# Side-chain changes in a minibinder against a type I secretion C-terminal target domain-containing protein

The target was a bacterial type I secretion C-terminal target domain-containing protein.

Target sequence: MGDAGADTFTWLKGDTEAGKVAKDYIVDFSKSEGDKLDLSDLLDSDGSKSESSLKSLLSVFQDSEGVHLQVKESSAAPVTQEIVLMNHTFDSLTGGSGTTANQVIDFMLQNNMLDINK

Starting binder sequence: SLKMEYVRAMKKFAYIVGAGNPEAQREFKVAIDKAEAATDKEIMKPVKEFEKVMDKYTGANIKIIAKNN

Backbone model:
């Protein structure tokens, strides 16, 4: 059962295998279709963390594969989940509004493309 | 289409991950050929086969995800 149009992609705490990074490539993420990444369970499972704390656990960058979002469980922990928005750049994802990692994160939060807290 | 999105992604990965590794290239090609022959309804089988080859050569748990059009 797939939805035409808007989708929410959700990650749940506890779904990773020990000793491996989970790396999910989303081939067709679209702001215009209302798509959203929901990382709230993974980052803020009990709803106790501030937004600034949650942003510090998220690293965003772009390369030839697309826009990467890397998630840590704490500032000292290794990345255990990575999400790649294929065929995107910072420019295409933000419609030209963001050129830095922080600007991309803020854009996605402000435009309901990303949830990080509960 | 869903199939075209997956095939495009799989070919990109095969090029990057399979560079300099003919054995990996052959394994990726098997899954890609099946994906090219599949319908949108049948695409997830060769996609999952491709993901297993990716896991083998990368050491990660790889998933390729598309929304349905």
């Amino acid at each position: 059962m797939g939805d035409a149009g808007a989708d929410t992609f959700t990650w749940l705490k506890g779904d990773t295998e020990a000793g491996k990074v989970a790396k999910d490539y989303i081939v067709d993420f679209s702001k215009s279709e209302g798509d959203k990444l929901d990382l709230s369970d993974l980052l803020d499972s009990d709803g106790s963390k501030s937004e600034s704390s949650l942003k510090s656990l998220l690293s965003v960058f772009q390369d030839s594969e697309g826009v990467h979002l890397q998630v840590k469980e704490s500032s000292a922990a290794p990345v255990t989940q990575e999400i790649v928005l294929m065929n995107h750049t910072f420019d295409s994802l933000t419609g030209g509004s963001g050129t830095t990692a922080n600007q991309v994160i803020d854009f996605m939060l402000q435009n309901n493309m990303l949830d990080i807290n509960k | 289409s869903l199939k075209m999105e997956y095939v495009r992604a799989m070919k990109k990965f095969a090029y990057i991950v399979g560079a300099g590794n003919p054995e990996a290239q052959r394994e990726f090609k098997v899954a890609i050929d099946k994906a090219e022959a599949a319908t949108d309804k049948e695409i997830m089988k060769p996609v999952k086969e491709f993901e297993k080859v990716m896991d083998k050569y990368t050491g990660a748990n790889i998933k390729i995800i598309a929304k349905n059009n």

All structures and binding outcomes described here are computational predictions, and none was measured.

## Trial 1: Glu5 to tryptophan

Tryptophan in place of Glu5, in the binder's first helix, left predicted binding about the same and was not kept. Glutamate had rested against the target's Val27, and tryptophan reached both Val27 and Asp28. Simply covering more of this surface appeared to offer little.

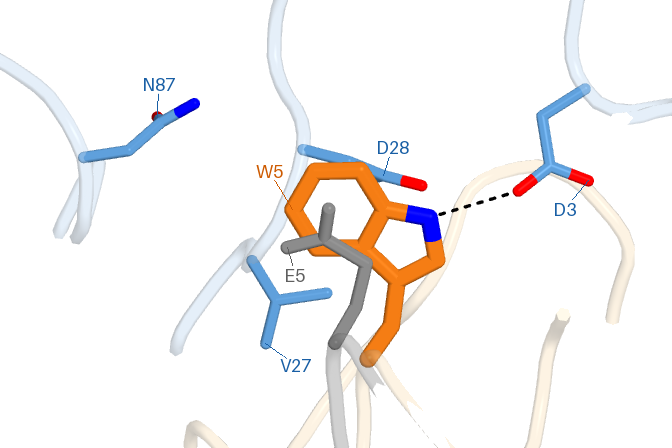
Tryptophan (orange) in place of the binder's Glu5 (gray), with target residues Asp3, Val27, Asp28 and Asn87 in blue. These views use one predicted model apiece and draw its polar contacts as dashes; the text goes by what most predictions agree on, which may be fewer bonds.

## Trial 2: Ala60 to tyrosine

Tyrosine in place of Ala60, in the loop leading into the binder's strand, was predicted to boost binding greatly, and this design became the running best. Alanine had only grazed the target's Lys20 and Val21, whereas tyrosine lay against Val21 and Lys23. The gain probably came from the large ring covering valine and the hydrocarbon part of lysine, which a methyl group could hardly reach.

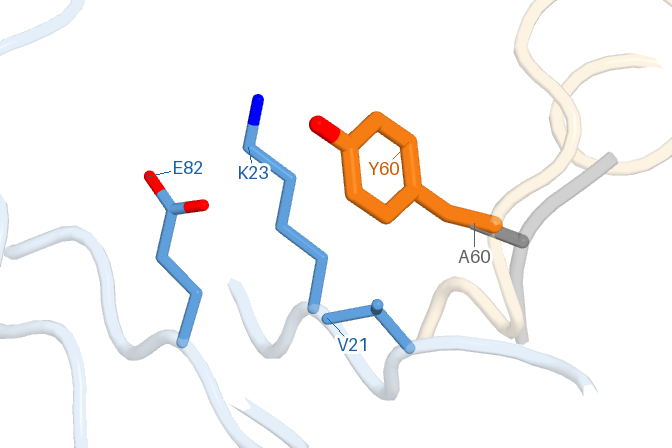
Tyrosine in place of Ala60, with the target's Val21, Lys23 and Glu82.

## Trial 3: Ile65 to leucine

Leucine in place of Ile65, in the binder's strand, had a neutral predicted effect and was not retained. Both isomers contacted the target's Phe9, Asp24 and Ile26 and made backbone hydrogen bonds with Tyr25 and Val27. Elsewhere, binder Lys63 gained contact with target Asp24 and the backbone of binder Asn68 bonded to target Asp7, without evident benefit.

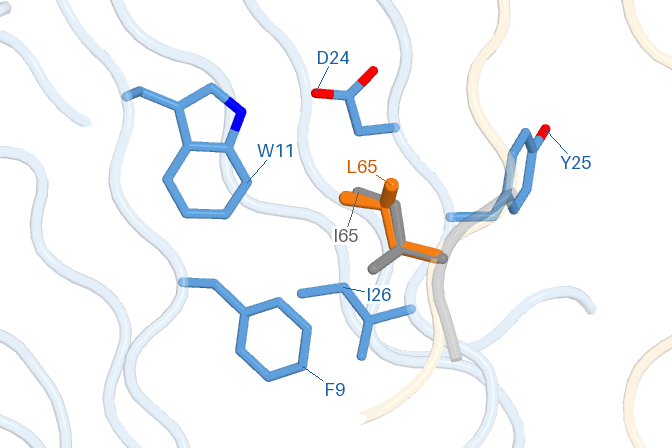
Leucine in place of Ile65, with the target's Phe9, Trp11, Asp24, Tyr25 and Ile26.

## Trial 4: Ile62 to arginine

Arginine in place of Ile62, also in the binder's strand, was predicted to impair binding severely and was rejected. Isoleucine had nestled against the target's Lys23 and Tyr25. With arginine, the binder could not be placed reliably, so its contacts were unknown. A long, charged side chain was probably a poor substitute for a compact hydrophobic one, particularly beside a target lysine.

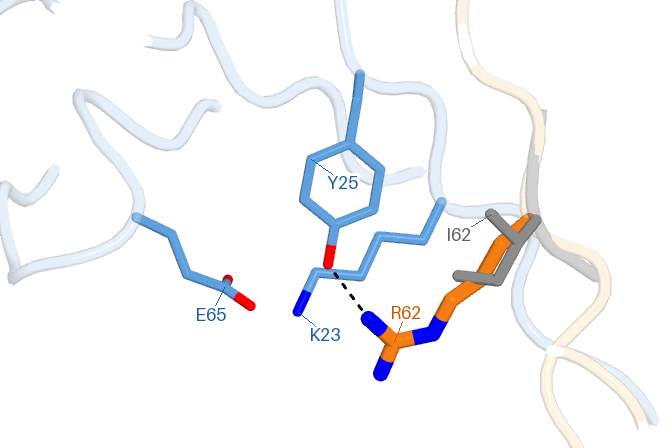
Arginine in place of Ile62, with the target's Lys23, Tyr25 and Glu65.

## Trial 5: Lys12 to alanine

With alanine in place of Lys12 in its first helix, the binder performed much like the running best in silico, and lysine stayed. Lysine had only brushed the target's Ser64, Glu65, Met86 and Asn87. Alanine made no lasting contact, and binder Ala9 also lost touch with target Met86. The lysine seemed to contribute little in this design.

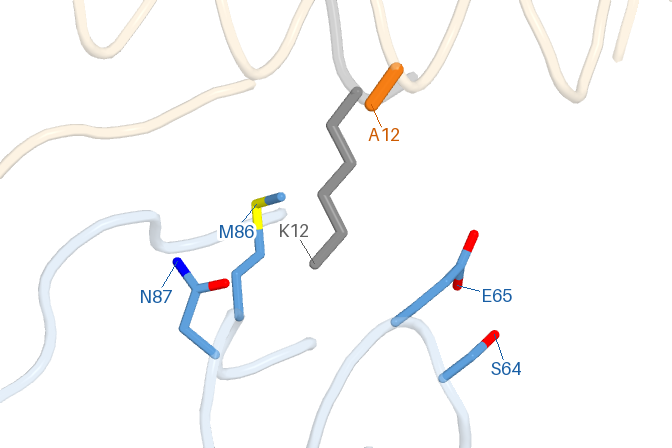
Alanine in place of Lys12, with the target's Ser64, Glu65, Met86 and Asn87.

## Trial 6: Ala66 to arginine

The predicted effect of arginine in place of Ala66, in the binder's strand, was negative, so the change was dropped. Alanine had lightly touched the target's Val27 and Asp28, and arginine added only a glancing contact with Phe9. Meanwhile, binder Lys67 lost its hydrogen bond to the backbone of target Gly5. Arginine may have disturbed its neighbor while forming no salt bridge of its own.

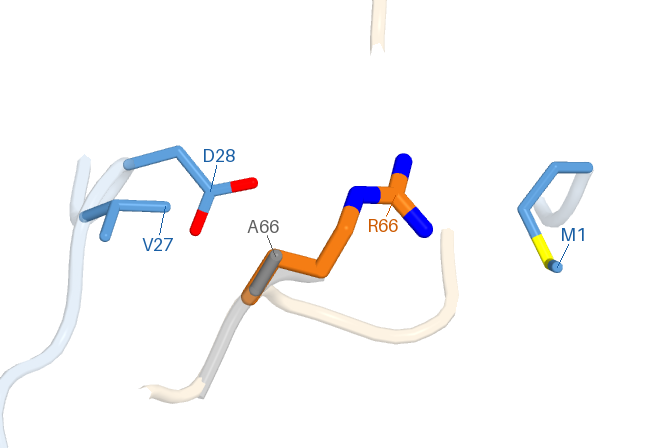
Arginine in place of Ala66, with the target's Met1, Val27 and Asp28.

## Trial 7: Ile62 to glutamine

Glutamine in place of the binder's Ile62 was predicted to diminish binding sharply and was discarded. Where isoleucine had fitted against the target's Lys23 and Tyr25, glutamine yielded no dependable model of the complex. Because glutamine is uncharged, charge alone could not explain both this result and that of arginine. Loss of hydrophobic packing was the likelier shared cause.

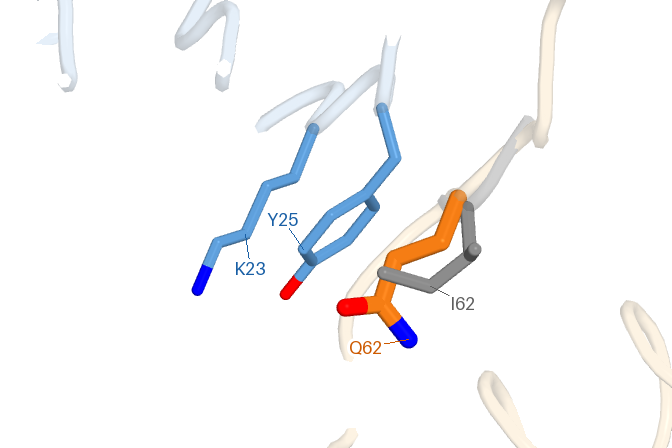
Glutamine in place of Ile62, with the target's Lys23 and Tyr25.

## Trial 8: Glu5 to lysine

Lysine in place of the binder's Glu5 was predicted to improve binding by a wide margin, and it joined Tyr60 in the running best. Glutamate had held a negative charge close to the target's Asp28, whereas lysine formed a salt bridge with that residue. Tryptophan had earlier removed the same negative charge without benefit, which suggested that the new attraction mattered more than relief from repulsion.

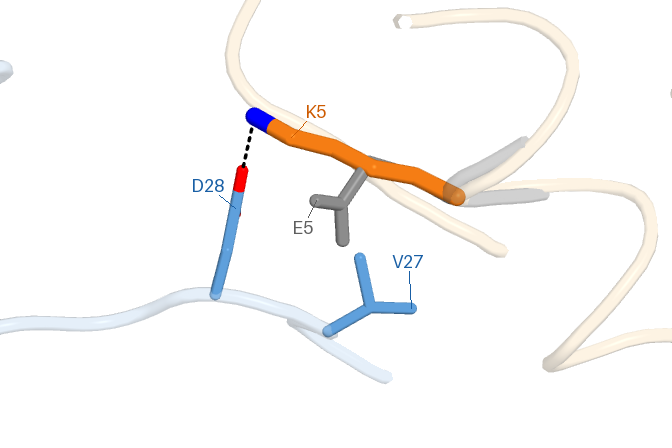
Lysine in place of Glu5, with the target's Val27 and Asp28.

## Trial 9: Ile62 to tyrosine

The binder with tyrosine in place of Ile62 underperformed the running best in silico and was set aside. Tyrosine met the same target residues as isoleucine, Lys23 and Tyr25, so the contacts alone did not explain the decline. Its ring may have preserved some packing that arginine and glutamine could not, while fitting less well than isoleucine.

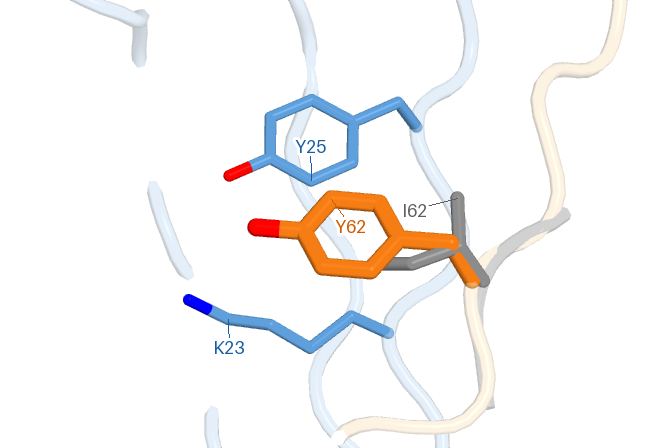
Tyrosine in place of Ile62, with the target's Lys23 and Tyr25.

## Trial 10: Lys45 to glutamate

Glutamate in place of Lys45, in the binder's third helix, made little difference to predicted binding and was not adopted. Neither side chain engaged the target consistently, which probably explained why the charge reversal was tolerated. Binder Asn61 lost its hydrogen bond to target Glu17 and its contact with target Lys20 at no apparent cost.

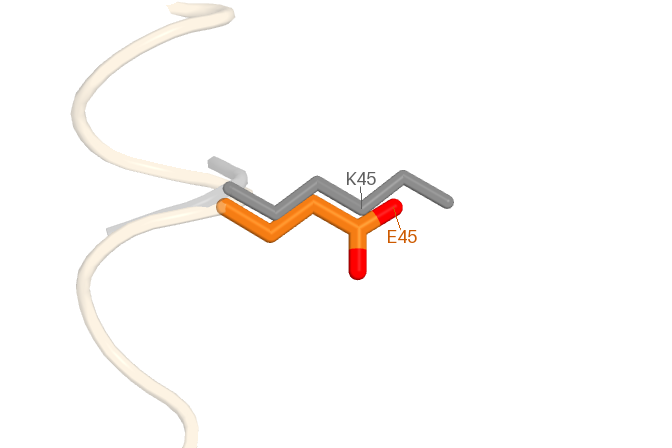
Glutamate in place of Lys45, with no target residue close enough to be drawn.

## Trial 11: Phe13 to leucine

Leucine in place of Phe13, in the binder's first helix, had a positive predicted effect and entered the running best alongside Lys5 and Tyr60. Leucine kept phenylalanine's contacts with the target's Tyr25 and Met86 and also reached Glu65.

Several other contacts shifted. Binder Ala9 met target Val27, binder Met54 met target Tyr25, and binder Lys12 gained a hydrogen bond to target Asn87. In exchange, binder Asn61 lost its hydrogen bond to target Glu17, and binder Ile65 lost contact with target Ile26. The smaller side chain may have let the helices settle more snugly against the target.

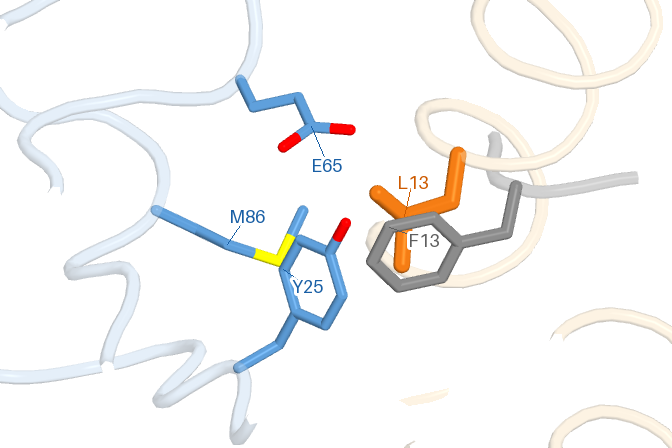
Leucine in place of Phe13, with the target's Tyr25, Glu65 and Met86.

## Trial 12: Ile65 to leucine

Leucine in place of the binder's Ile65, now tried with Lys5 and Leu13 present, left predicted binding essentially unchanged and was not kept. It preserved the contacts with the target's Phe9 and Asp24 and the backbone pairing with Tyr25 and Val27. It also restored contact with target Ile26, which seemed to count for little.

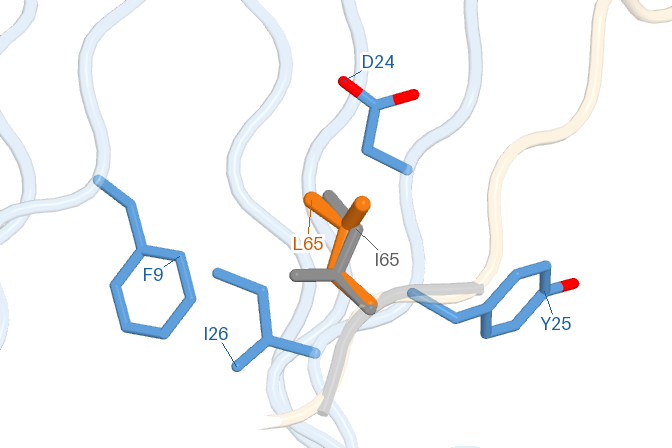
Leucine in place of Ile65, with the target's Phe9, Asp24, Tyr25 and Ile26.

## Trial 13: Lys63 to asparagine

Asparagine in place of Lys63, in the binder's strand, was predicted neither to improve nor to impair binding, and the running best stood. Both residues made backbone hydrogen bonds with the target's Lys23 and Tyr25. Asparagine added a hydrogen bond to target Asp24, perhaps gaining no more than the polar groups gave up by leaving water.

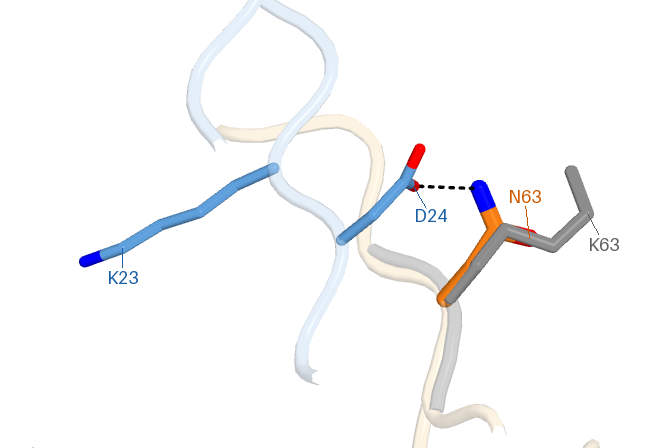
Asparagine in place of Lys63, with the target's Lys23 and Asp24.

## Trial 14: Ile64 to serine

Serine in place of Ile64, in the binder's strand, had a strongly negative predicted effect and was rejected. Isoleucine had only skimmed the target's Tyr25 and Val27. With serine the binder shifted position, and the backbone at this site bonded to target Asp24 and to the backbone of target Tyr25.

Binder Lys5 now reached target Met1, and binder Tyr60 hydrogen-bonded to target Glu82. However, target Tyr25 lost its packing with binder Ile62 and its backbone pairing with binder Lys63, and binder Ala9 left target Val27. Isoleucine favors strand conformations and may have braced this strand against the binder's helices, making it important despite little direct contact.

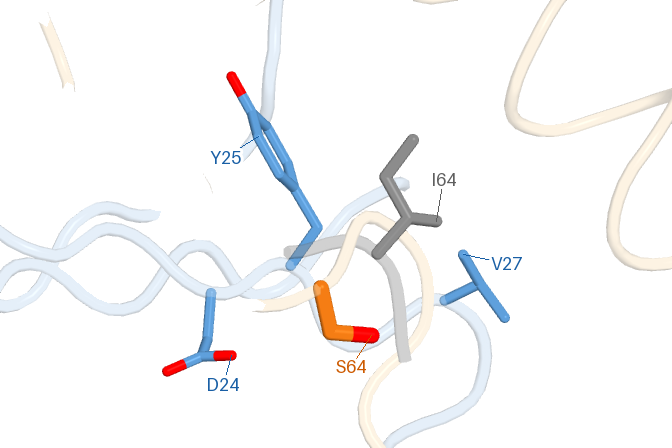
Serine in place of Ile64, with the target's Asp24, Tyr25 and Val27.

## Trial 15: Ile65 to lysine

With lysine in place of Ile65, the binder roughly matched the running best in silico, so isoleucine remained. Lysine gave up contact with the target's Phe9, reached Ile26 and formed a salt bridge with Asp24, while backbone pairing with Tyr25 and Val27 persisted. The new interactions may have offset the lost aromatic contact.

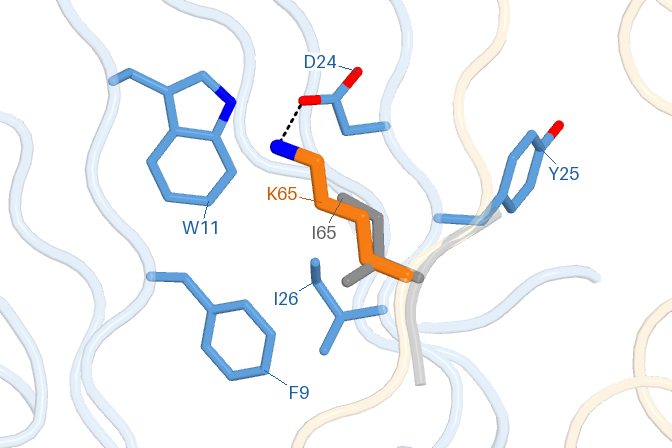
Lysine in place of Ile65, with the target's Phe9, Trp11, Asp24, Tyr25 and Ile26.

## Trial 16: Lys63 to glutamine

The predicted effect of glutamine in place of the binder's Lys63 was neutral, and the change was not carried forward. Like lysine, glutamine engaged the target's Lys23 and Tyr25 through backbone hydrogen bonds, suggesting that the main chain did the work here.

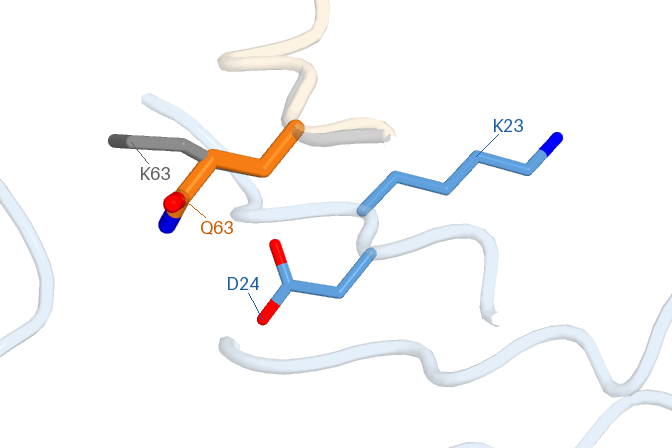
Glutamine in place of Lys63, with the target's Lys23 and Asp24.

## Trial 17: Val17 to leucine

Leucine in place of Val17, in the binder's first helix, left predicted binding about level and was not retained. Both side chains made only marginal contact with the target's Glu65, so the extra length found no new partner. Binder Lys12 lost its hydrogen bond to the backbone of target Ser64 without a clear penalty.

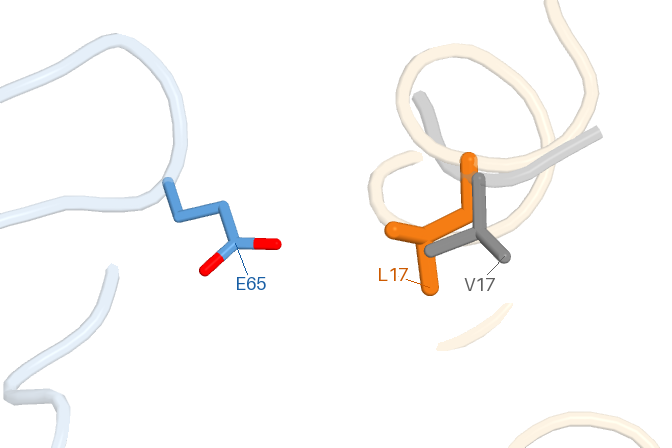
Leucine in place of Val17, with the target's Glu65.

## Trial 18: Lys12 to glutamine

Glutamine in place of the binder's Lys12 was predicted neither to boost nor to diminish binding, and lysine stayed. Glutamine kept the contact with the target's Met86 and the hydrogen bond to Asn87, but not the bond to the Ser64 backbone. Binder Leu13 also lost touch with target Glu65. As with alanine earlier, the position appeared tolerant.

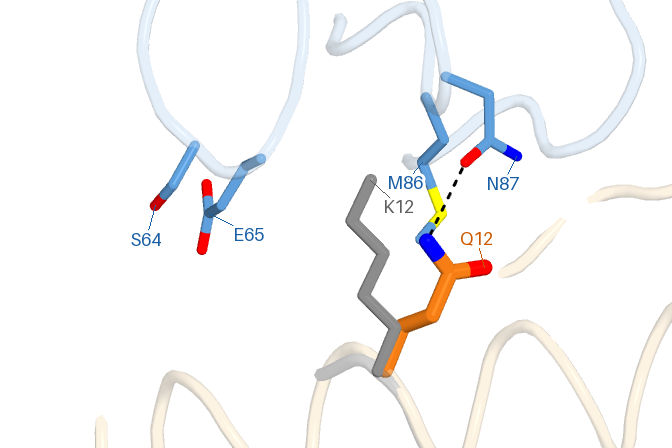
Glutamine in place of Lys12, with the target's Ser64, Glu65, Met86 and Asn87.

## Trial 19: Lys63 to arginine

Arginine in place of the binder's Lys63 had no appreciable predicted effect and was not adopted. It maintained backbone pairing with the target's Lys23 and Tyr25, and it also lay against Asp24 and formed a salt bridge with it. As with asparagine here and lysine at binder position 65, a polar link to target Asp24 brought no evident advantage.

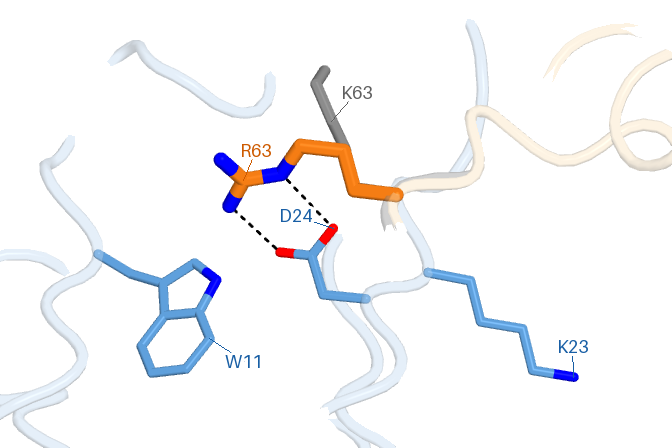
Arginine in place of Lys63, with the target's Trp11, Lys23 and Asp24.

## The best design overall

The best design came from trial 11 and far outperformed the starting binder in silico, with a confidently predicted interface. It carried lysine in place of Glu5, leucine in place of Phe13 and tyrosine in place of Ala60.

Final binder sequence: SLKMKYVRAMKKLAYIVGAGNPEAQREFKVAIDKAEAATDKEIMKPVKEFEKVMDKYTGYNIKIIAKNN

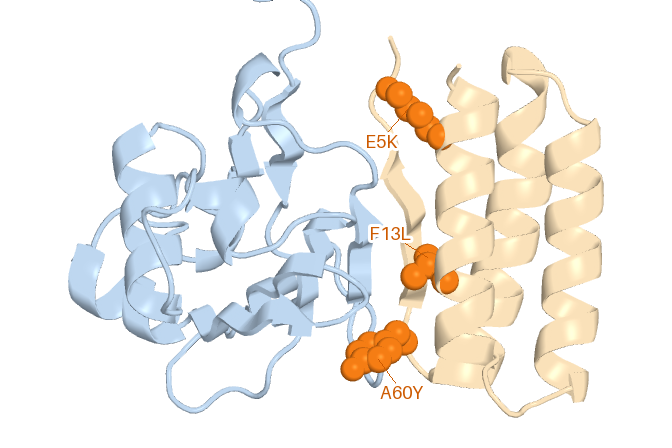
The whole final complex, with the target in pale blue, the binder in pale orange and the changed side chains Lys5, Leu13 and Tyr60 as orange spheres.

## What this target wants from a binder

The modelled interface rested on a binder strand whose residues 61, 63 and 65 paired through their backbones with the target's Val21, Lys23, Tyr25 and Val27. Beyond the strand, binder Lys67 formed salt bridges with target Glu33 and Asp35, although it was never varied.

Around this pairing, the predictions favored an aromatic ring at binder position 60, against target Val21 and Lys23, and a positive charge at position 5, beside target Asp28. They preferred compact, hydrophobic isoleucine at position 62, against target Lys23 and Tyr25, and leucine over phenylalanine at position 13, against target Tyr25 and Met86. Binder positions 12, 17, 45, 63 and 65 tolerated the changes tried, and added polar bonds to target Asp24 from the last two earned nothing.

Above all, the predictions favored avoiding arginine or glutamine at binder position 62 and serine at position 64, where isoleucine probably supported the strand. Tyrosine at position 62 and arginine at position 66 carried smaller but clear predicted penalties.